Student: A tryptophan sits in a loop of this site, just ahead of a strand and a helix. The target is a bacterial BsuBI/PstI restriction endonuclease domain-containing protein, and the binder is a nanobody.

Target sequence: MLLVPVSTESGLNIQLSPGKHSELIKQIIENFCPRFVPDGQVVYVGDTGSKWGYFDKAMMEDLNLHVDSHGKIPDVVVFDQTRRWLFLIEAVTSHGPVDSKRRIELEKIFKKSKVGLVYVTAFQTRAEMTRYLPEISWETEVWVAEAPSHLIHFDGARFLGPYEF

Starting nanobody: EVQLLESGGGEVQPGGSLRLSCAASGFTVSSYRMSWYRQAPGKQREWVSTIGGNGRISYAESVKGRFTISRDNAKNTLYLQMSSLRAEDTAVYYCAKYDVILNGLIKEVERYWGQGTLVTVKP

Structure prediction before any mutation:
Amino acid sequence: MLLVPVSTESGLNIQLSPGKHSELIKQIIENFCPRFVPDGQVVYVGDTGSKWGYFDKAMMEDLNLHVDSHGKIPDVVVFDQTRRWLFLIEAVTSHGPVDSKRRIELEKIFKKSKVGLVYVTAFQTRAEMTRYLPEISWETEVWVAEAPSHLIHFDGARFLGPYEF
Amino acid sequence: EVQLLESGGGEVQPGGSLRLSCAASGFTVSSYRMSWYRQAPGKQREWVSTIGGNGRISYAESVKGRFTISRDNAKNTLYLQMSSLRAEDTAVYYCAKYDVILNGLIKEVERYWGQGTLVTVKP
């Protein structure tokens, strides 16, 4: 099995353990981030075969965040310094999405940063998304890698309006 | 060994300008992500600006349009040109260099600090 190479927009190269989970993380970093977080800095990338694939200690310190257990950190963390938004992204391949319990847990861990928190559940396909649909928390985002230019908002009237084609 | 030496701080009137320098040794400035930070008395150190190894530049909202980060590869020096200075810009300014450390398959980012240079904007 070959390692999964991942390239960030900043030119950093990361090697992840083989498997579908790492392939979805690759899609998040290479396809989601350029479209939705173009000025983002990757802060953390999880990996199933090691402690983590990438960890920016300097950025975590700047955000007043201390990693006590990497198991509680979502699969991908990206910080948009321009908007001051921290994207907390779960890559769903065999474990659940950002549900209500997970959203509260993530808020507790990351609220000390005092930046805006954006919760994202990523799936490879729409079919995979539908299997978890009842569990997905309100006030979160869903991204499906097979349709990389689109984002599904689990939110109320804030996003209501006509589309501009 | 990595060394960062900041200079160019001093006292300035409101509306004035200063140019801070960070002379680097032990590495090539153009090859690494580097930042300016500042720390006002009694406050946490805060990010000001970054220039990446790939040349991408970003600024904190509070300084955008007034401060310019740059580097001179021939002098191996990072700069922060500050203009339209205000009292709230009073702080010790620090240069930082980032390094990616490979520990097995794990990549971690570590940061090296300079000693700082004091900027005082008089009331």

Tutor: The structures and binding changes we discuss are all computed, not measured. Numbering runs sequentially along each chain, with no antibody scheme.

Student: In the first round, do S58N and V100E together weaken binding?

Tutor: No, they are predicted to strengthen it greatly, and this variant becomes the running best. In CDR2, Ser58 only grazes target Gln81, whereas Asn58 hydrogen-bonds to target Asp39. In CDR3, Val100 rests against target Leu12, while Glu100 just brushes target Tyr54. Binder Lys107 also settles against target Ile14 and Tyr54. The replacements arrive together, so neither can take the credit alone.

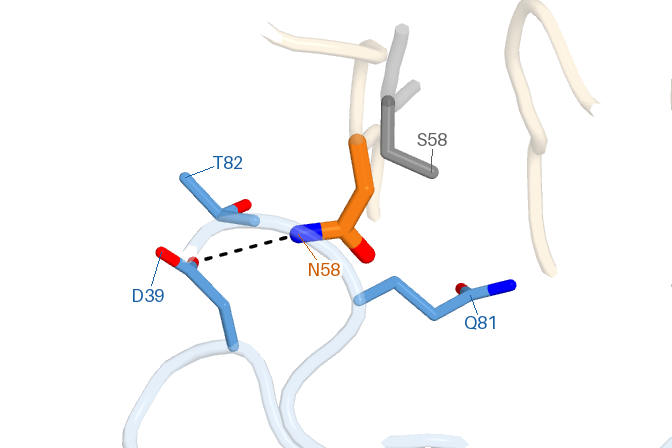
S58N with target Asp39, Gln81 and Thr82; close-ups show the old side chain in gray, the new in orange and target residues in blue. Only one of the repeated predictions is pictured each time, with dashes for its possible hydrogen bonds; the discussion ignores those that don't recur across predictions.

Student: What happens to binding in the L105G variant?

Tutor: It likely goes up, and the replacement is carried forward. Leu105 in CDR3 makes only glancing contact with target Trp52 and Gly53, but Gly105 forms a backbone-to-backbone hydrogen bond with target Lys51. Glycine's flexibility may let the two loops meet.

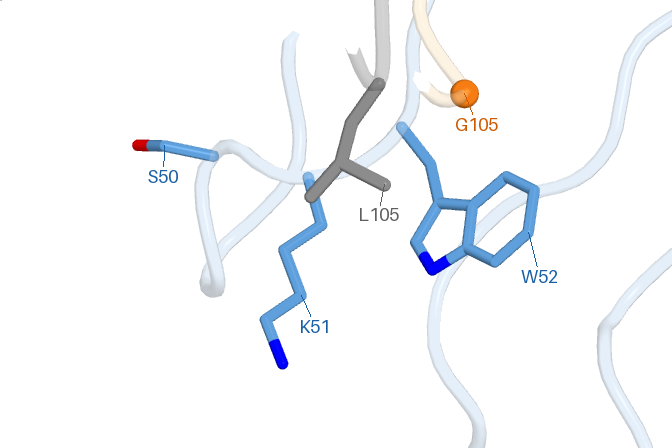
L105G beside target Ser50, Lys51 and Trp52.

Student: Any binding penalty from R56N with R111A?

Tutor: Yes, a large predicted penalty. In the running best, Arg56 of CDR2 forms a salt bridge with target Asp39 and hydrogen-bonds to the backbone of target Pro38. Arg111 of CDR3 pairs with Glu61 and Asp62 on the target helix. The variant cannot be placed reliably, so its contacts are unknown. Losing positive charge against an acidic surface is a plausible cause.

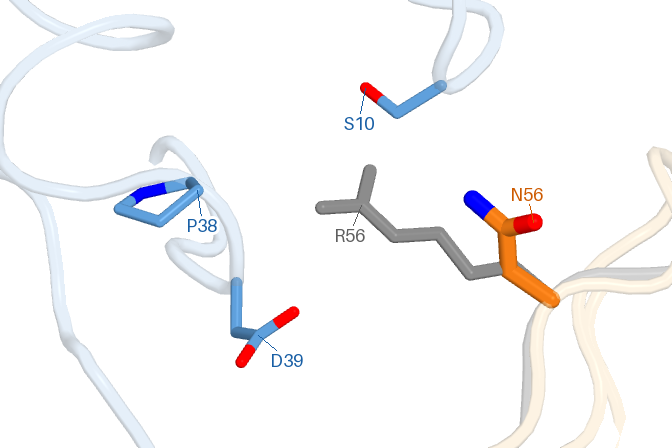
R56N laid onto the earlier design's pose, with target Ser10, Pro38 and Asp39.

Student: I'm deciding whether to order the R111D variant. Does it bind better or worse than the running best?

Tutor: Far worse, by prediction, so it is set aside. Besides its salt bridges, binder Arg111 lies against target Ala58 and hydrogen-bonds to its backbone. No dependable arrangement emerges for the variant, but aspartate is shorter and would presumably be repelled by target Glu61 and Asp62.

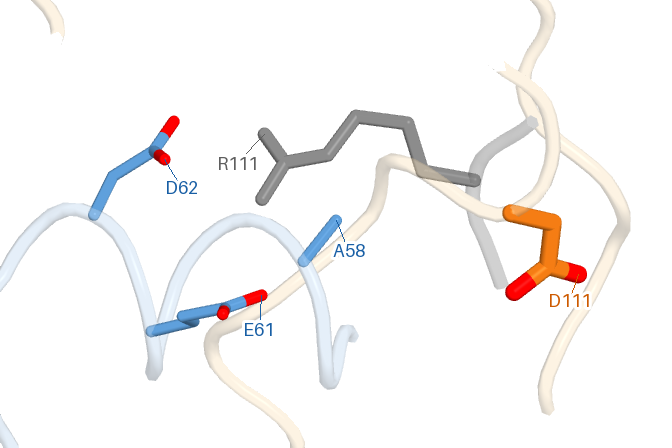
R111D laid onto the earlier design's pose, with target Ala58, Glu61 and Asp62.

Student: Is binding gained or reduced with G52F?

Tutor: Gained, in the model, making this the new running best. Gly52 in CDR2 has no lasting contact with the target, while Phe52 nestles against target Ser10 and Gln41, probably filling unused space. Nearby, binder Arg56 trades its salt bridge with target Asp39 for packing and a salt bridge with target Glu9.

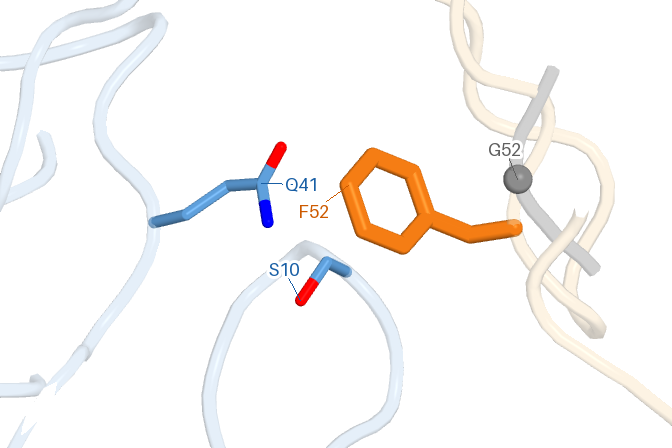
G52F beside target Ser10 and Gln41.

Student: Does V109N weaken binding?

Tutor: No, predicted binding looks unaffected, and valine stays. Val109 in CDR3 lies against target Tyr54 and Asp56, pairing its backbone with those of target Phe55 and Lys57. Asn109 still meets target Asp56, now with a hydrogen bond, and also bonds to the backbones of target Lys57 and Ala58. Binder Arg111 loses its own bond to that alanine. The gains and losses seem to cancel.

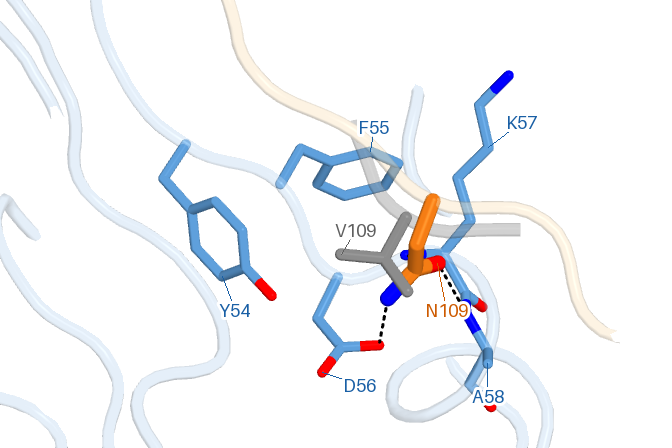
V109N with target Tyr54, Phe55, Asp56, Lys57 and Ala58.

Student: What happens to binding with I57T?

Tutor: It likely stays put, and the running best is unchanged. Neither isoleucine nor threonine at this CDR2 position keeps in touch with the target. The neighbouring binder Asn58 gains a hydrogen bond to the backbone of target Asp39, with no evident benefit.

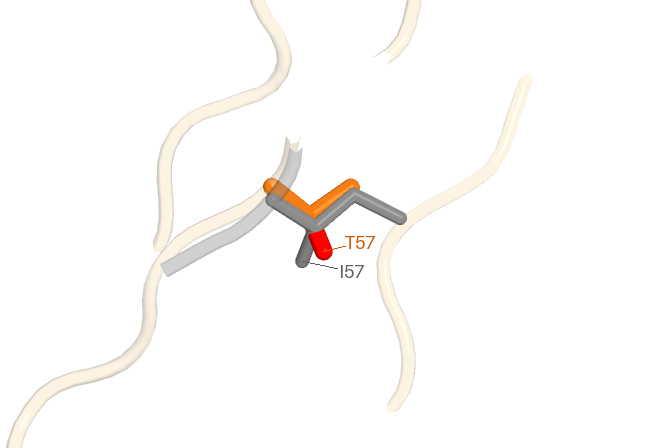
I57T, with no target residue near enough to draw.

Student: Any binding penalty from E108Y plus R111F?

Tutor: Yes, a heavy one is predicted, so neither is kept. Glu108 in CDR3 leans on target Phe55 and Lys57 and forms a salt bridge with that lysine, while binder Arg111 engages the acidic residues of the same helix. The variant's position is too uncertain to describe. Uncharged rings cannot supply those salt bridges, which may explain the drop.

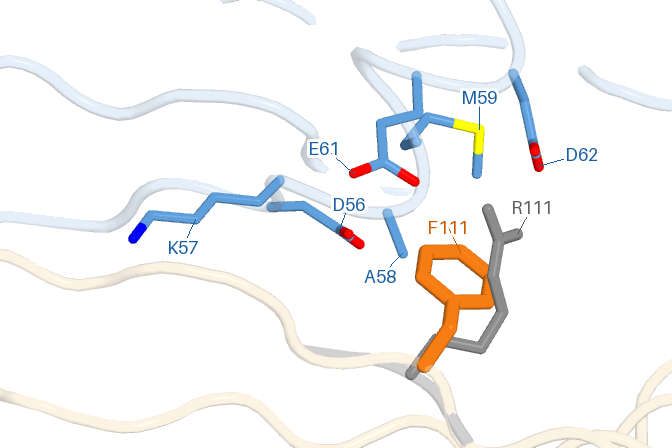
R111F laid onto the earlier design's pose, with target Asp56, Lys57, Ala58, Met59, Glu61 and Asp62.

Student: Suppose I order K107V with R111L. Does that bind better or worse than the running best?

Tutor: Worse; computed binding drops sharply, and both are left behind. Lys107 in CDR3 reaches along target Ile14 and Tyr54 and hydrogen-bonds to the backbone of target Asn13. Valine lacks that reach, and leucine lacks the charge of binder Arg111. Either could hurt, and the model offers no trustworthy complex to inspect.

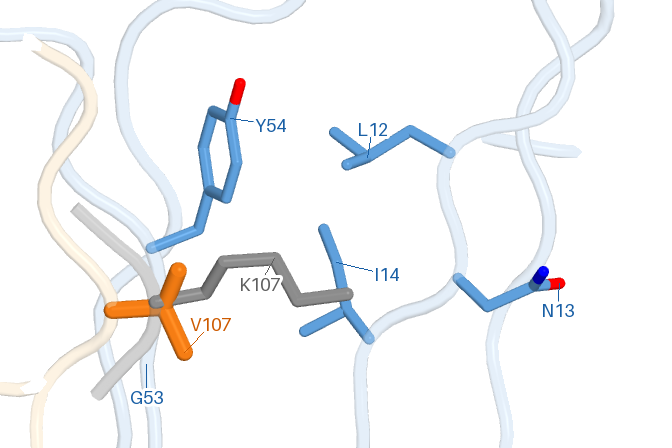
K107V with target Leu12, Asn13, Ile14, Gly53 and Tyr54.

Student: Is binding gained or reduced with G105V and R111H?

Tutor: Greatly reduced, according to the prediction, so the running best stands. Again the new contacts cannot be assigned. Branched valine may hinder the backbone bond that binder Gly105 makes with target Lys51. Histidine, shorter than arginine and mostly neutral, is probably a poor partner for target Glu61 and Asp62.

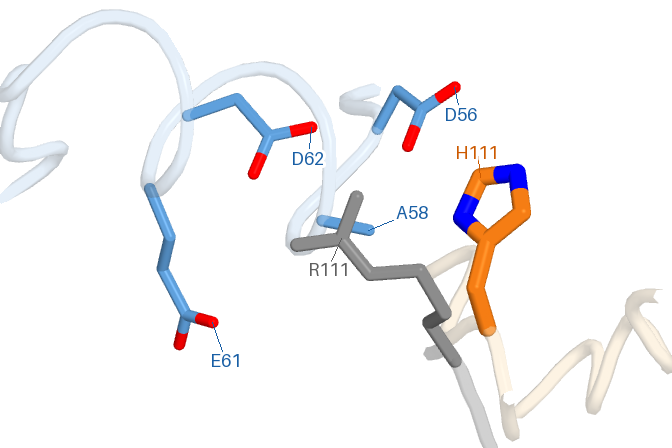
R111H with target Asp56, Ala58, Glu61 and Asp62.

Student: Does R33T weaken binding?

Tutor: Yes, it is predicted to weaken it severely, and arginine stays. Arg33 in CDR1 forms a salt bridge with Asp56 on the target strand. With threonine, the model finds no convincing way to seat the binder. This replacement comes alone, so the arginine evidently matters, probably through that charge pair.

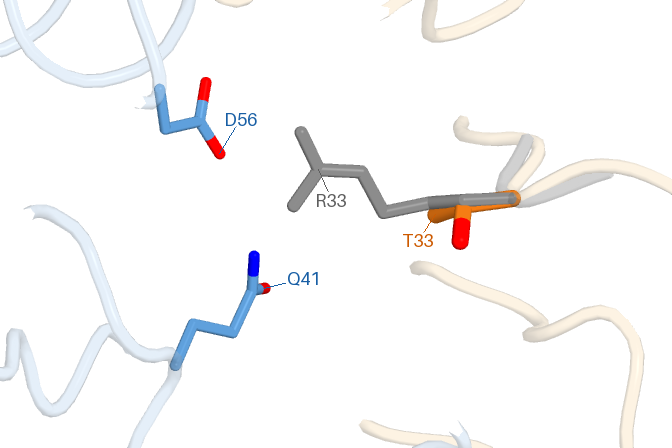
R33T laid onto the earlier design's pose, with target Gln41 and Asp56.

Student: What happens to binding in the Y59T variant?

Tutor: It likely holds steady, and the replacement is not adopted. Both tyrosine and threonine at this CDR2 position merely skim target Thr82, so the ring seems to add little. Binder Asn58 picks up a hydrogen bond to the backbone of target Asp39, as it does with I57T.

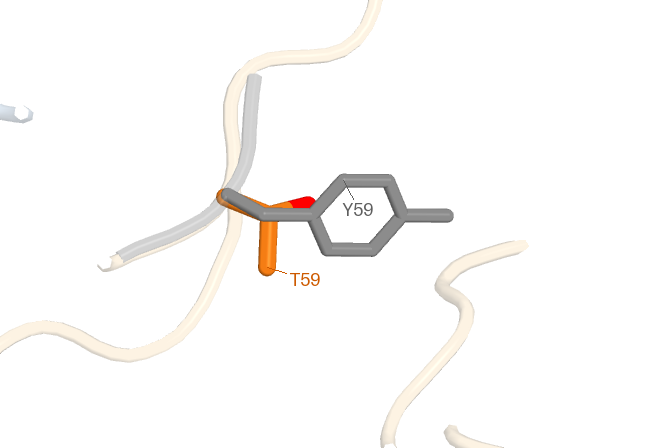
Y59T, with no target residue close enough to show.

Student: Any binding penalty from R111K?

Tutor: Yes, a predicted penalty, though milder than in the other rounds that change this position. Binder Lys111 keeps the packing against target Ala58 and the salt bridge with target Asp62. It loses the bridge to target Glu61 and the hydrogen bond to the alanine's backbone, although binder Val109 gains a backbone bond there. Charge appears to do part of the job, with arginine's broad, branching tip doing the rest. Arginine is retained.

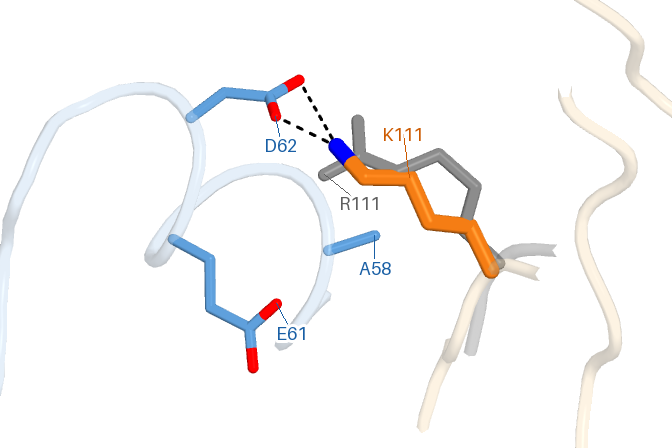
R111K beside target Ala58, Glu61 and Asp62.

Student: If I order T50I, should I expect better or worse binding than the running best?

Tutor: Neither; it is expected to be about the same, so threonine remains. Thr50 in CDR2 lightly touches target Gln41 and Gln81, and Ile50 grazes only the former. Binder Asn58 gains a hydrogen bond to target Thr82 without shifting the outcome.

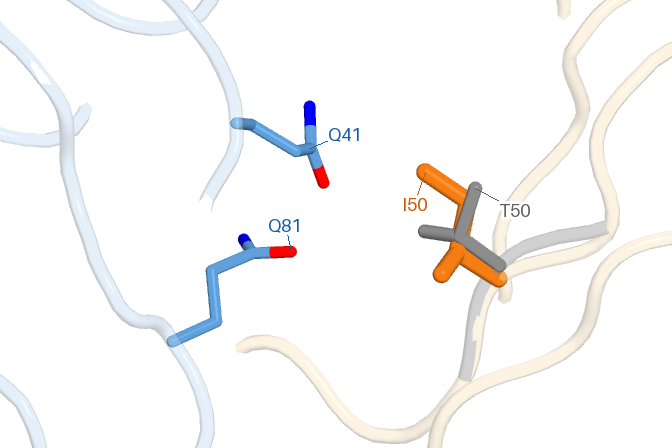
T50I beside target Gln41 and Gln81.

Student: Is binding gained or reduced with N54D and K107G?

Tutor: Reduced, by a wide predicted margin, so both are dropped. Asn54 in CDR2 hydrogen-bonds to the backbone of target Glu9 and rests on target Ser10, whereas Asp54 holds no stable contact. Binder Gly107 keeps the backbone pairing with target Gly53 and Phe55 but loses lysine's contacts with target Asn13, Ile14 and Tyr54.

The effects spread: binder Phe52 leaves target Ser10, and binder Arg56 and Gly105 lose their bonds to target Pro38 and Lys51, respectively. New contacts from binder Asn58, Glu100 and Leu102 apparently fail to compensate.

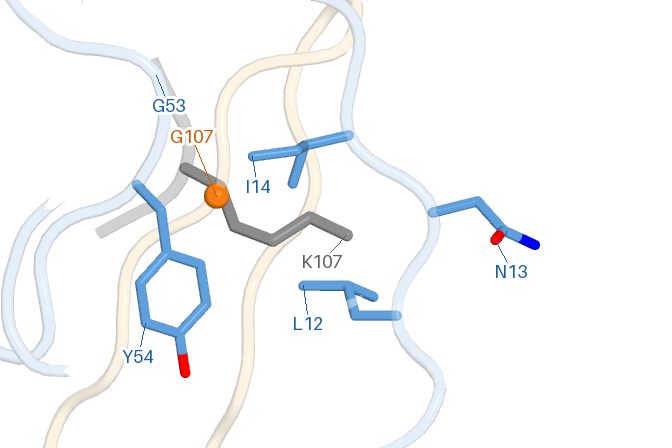
K107G with target Leu12, Asn13, Ile14, Gly53 and Tyr54.

Student: Do N103S and G105P weaken binding?

Tutor: Yes, in the model they do, and neither is carried forward. Position 103 in CDR3 has no persistent target contact with either side chain. Binder Pro105 sits against target Ser50 but lacks glycine's backbone bond to target Lys51. Proline is rigid and has no backbone amide hydrogen, making it the likelier cause, though this round does not isolate it.

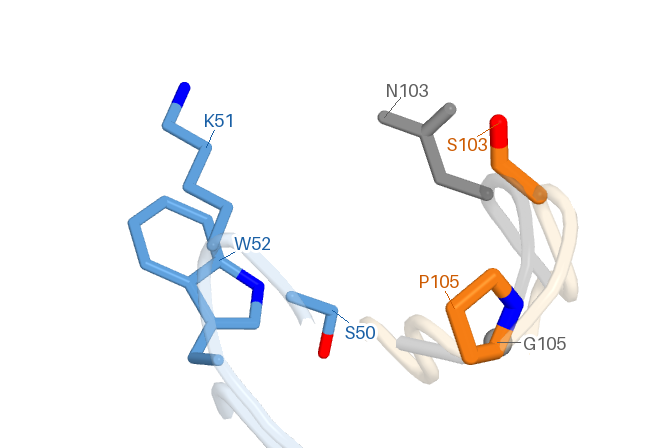
G105P and N103S with target Ser50, Lys51 and Trp52.

Student: What happens to binding with N54T and E108S?

Tutor: It likely stays level, leaving the running best in place. Binder Thr54 loses the hydrogen bond to target Glu9 and only brushes that loop. Binder Ser108 still meets target Phe55 but gives up the salt bridge with target Lys57. Meanwhile, binder Arg56 regains its bridge to target Asp39 and stops packing against target Glu9. The lost contacts seem either dispensable or offset.

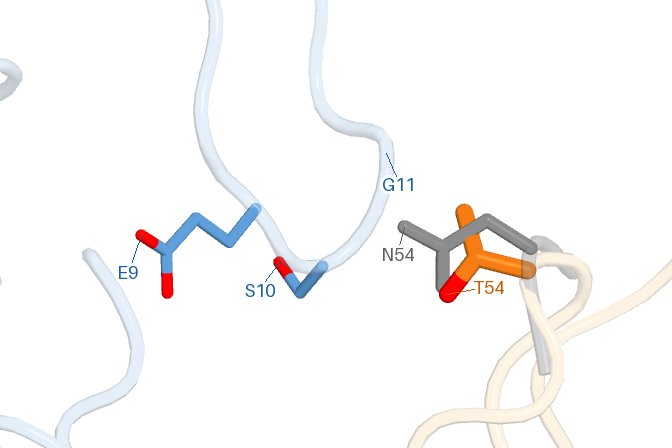
N54T beside target Glu9, Ser10 and Gly11.

Student: Which design comes out best overall?

Tutor: The one carrying G52F, S58N, V100E and L105G. It is predicted to bind far better than the start, and its interface is modelled with confidence.

Final sequence: EVQLLESGGGEVQPGGSLRLSCAASGFTVSSYRMSWYRQAPGKQREWVSTIFGNGRINYAESVKGRFTISRDNAKNTLYLQMSSLRAEDTAVYYCAKYDEILNGGIKEVERYWGQGTLVTVKP

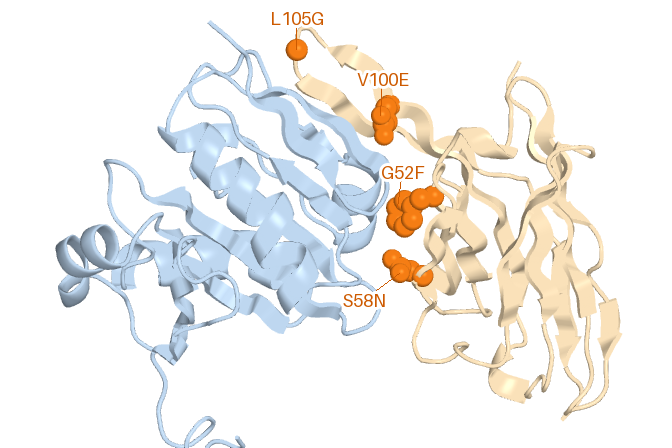
The whole final complex, with the target in pale blue, the binder in pale orange and side chains that differ from the start as orange spheres.

Student: So what does this target want from a binder?

Tutor: The predictions favor arginines facing its acidic residues: binder Arg33 at target Asp56, and binder Arg111 at target Glu61 and Asp62, where even lysine falls short. They also favor a CDR3 that pairs its backbone with the target stretch from Lys51 to Lys57, with glycine at binder position 105. The long side chain of binder Lys107 probably helps too, though it is only ever changed alongside another residue.

In CDR2, they favor phenylalanine at position 52, against target Ser10 and Gln41. Binder Asn58 and the CDR3 residue Glu100 are supported as a pair. Binder positions 50, 57, 59 and 109 tolerate the replacements tried, as do 54 and 108 when changed together to threonine and serine.

By these predictions, avoid removing Arg33 or Arg111 from the binder or pointing an acid at the target's Glu61 and Asp62, and be wary of shortening binder Lys107 or putting a bulky or rigid residue at position 105.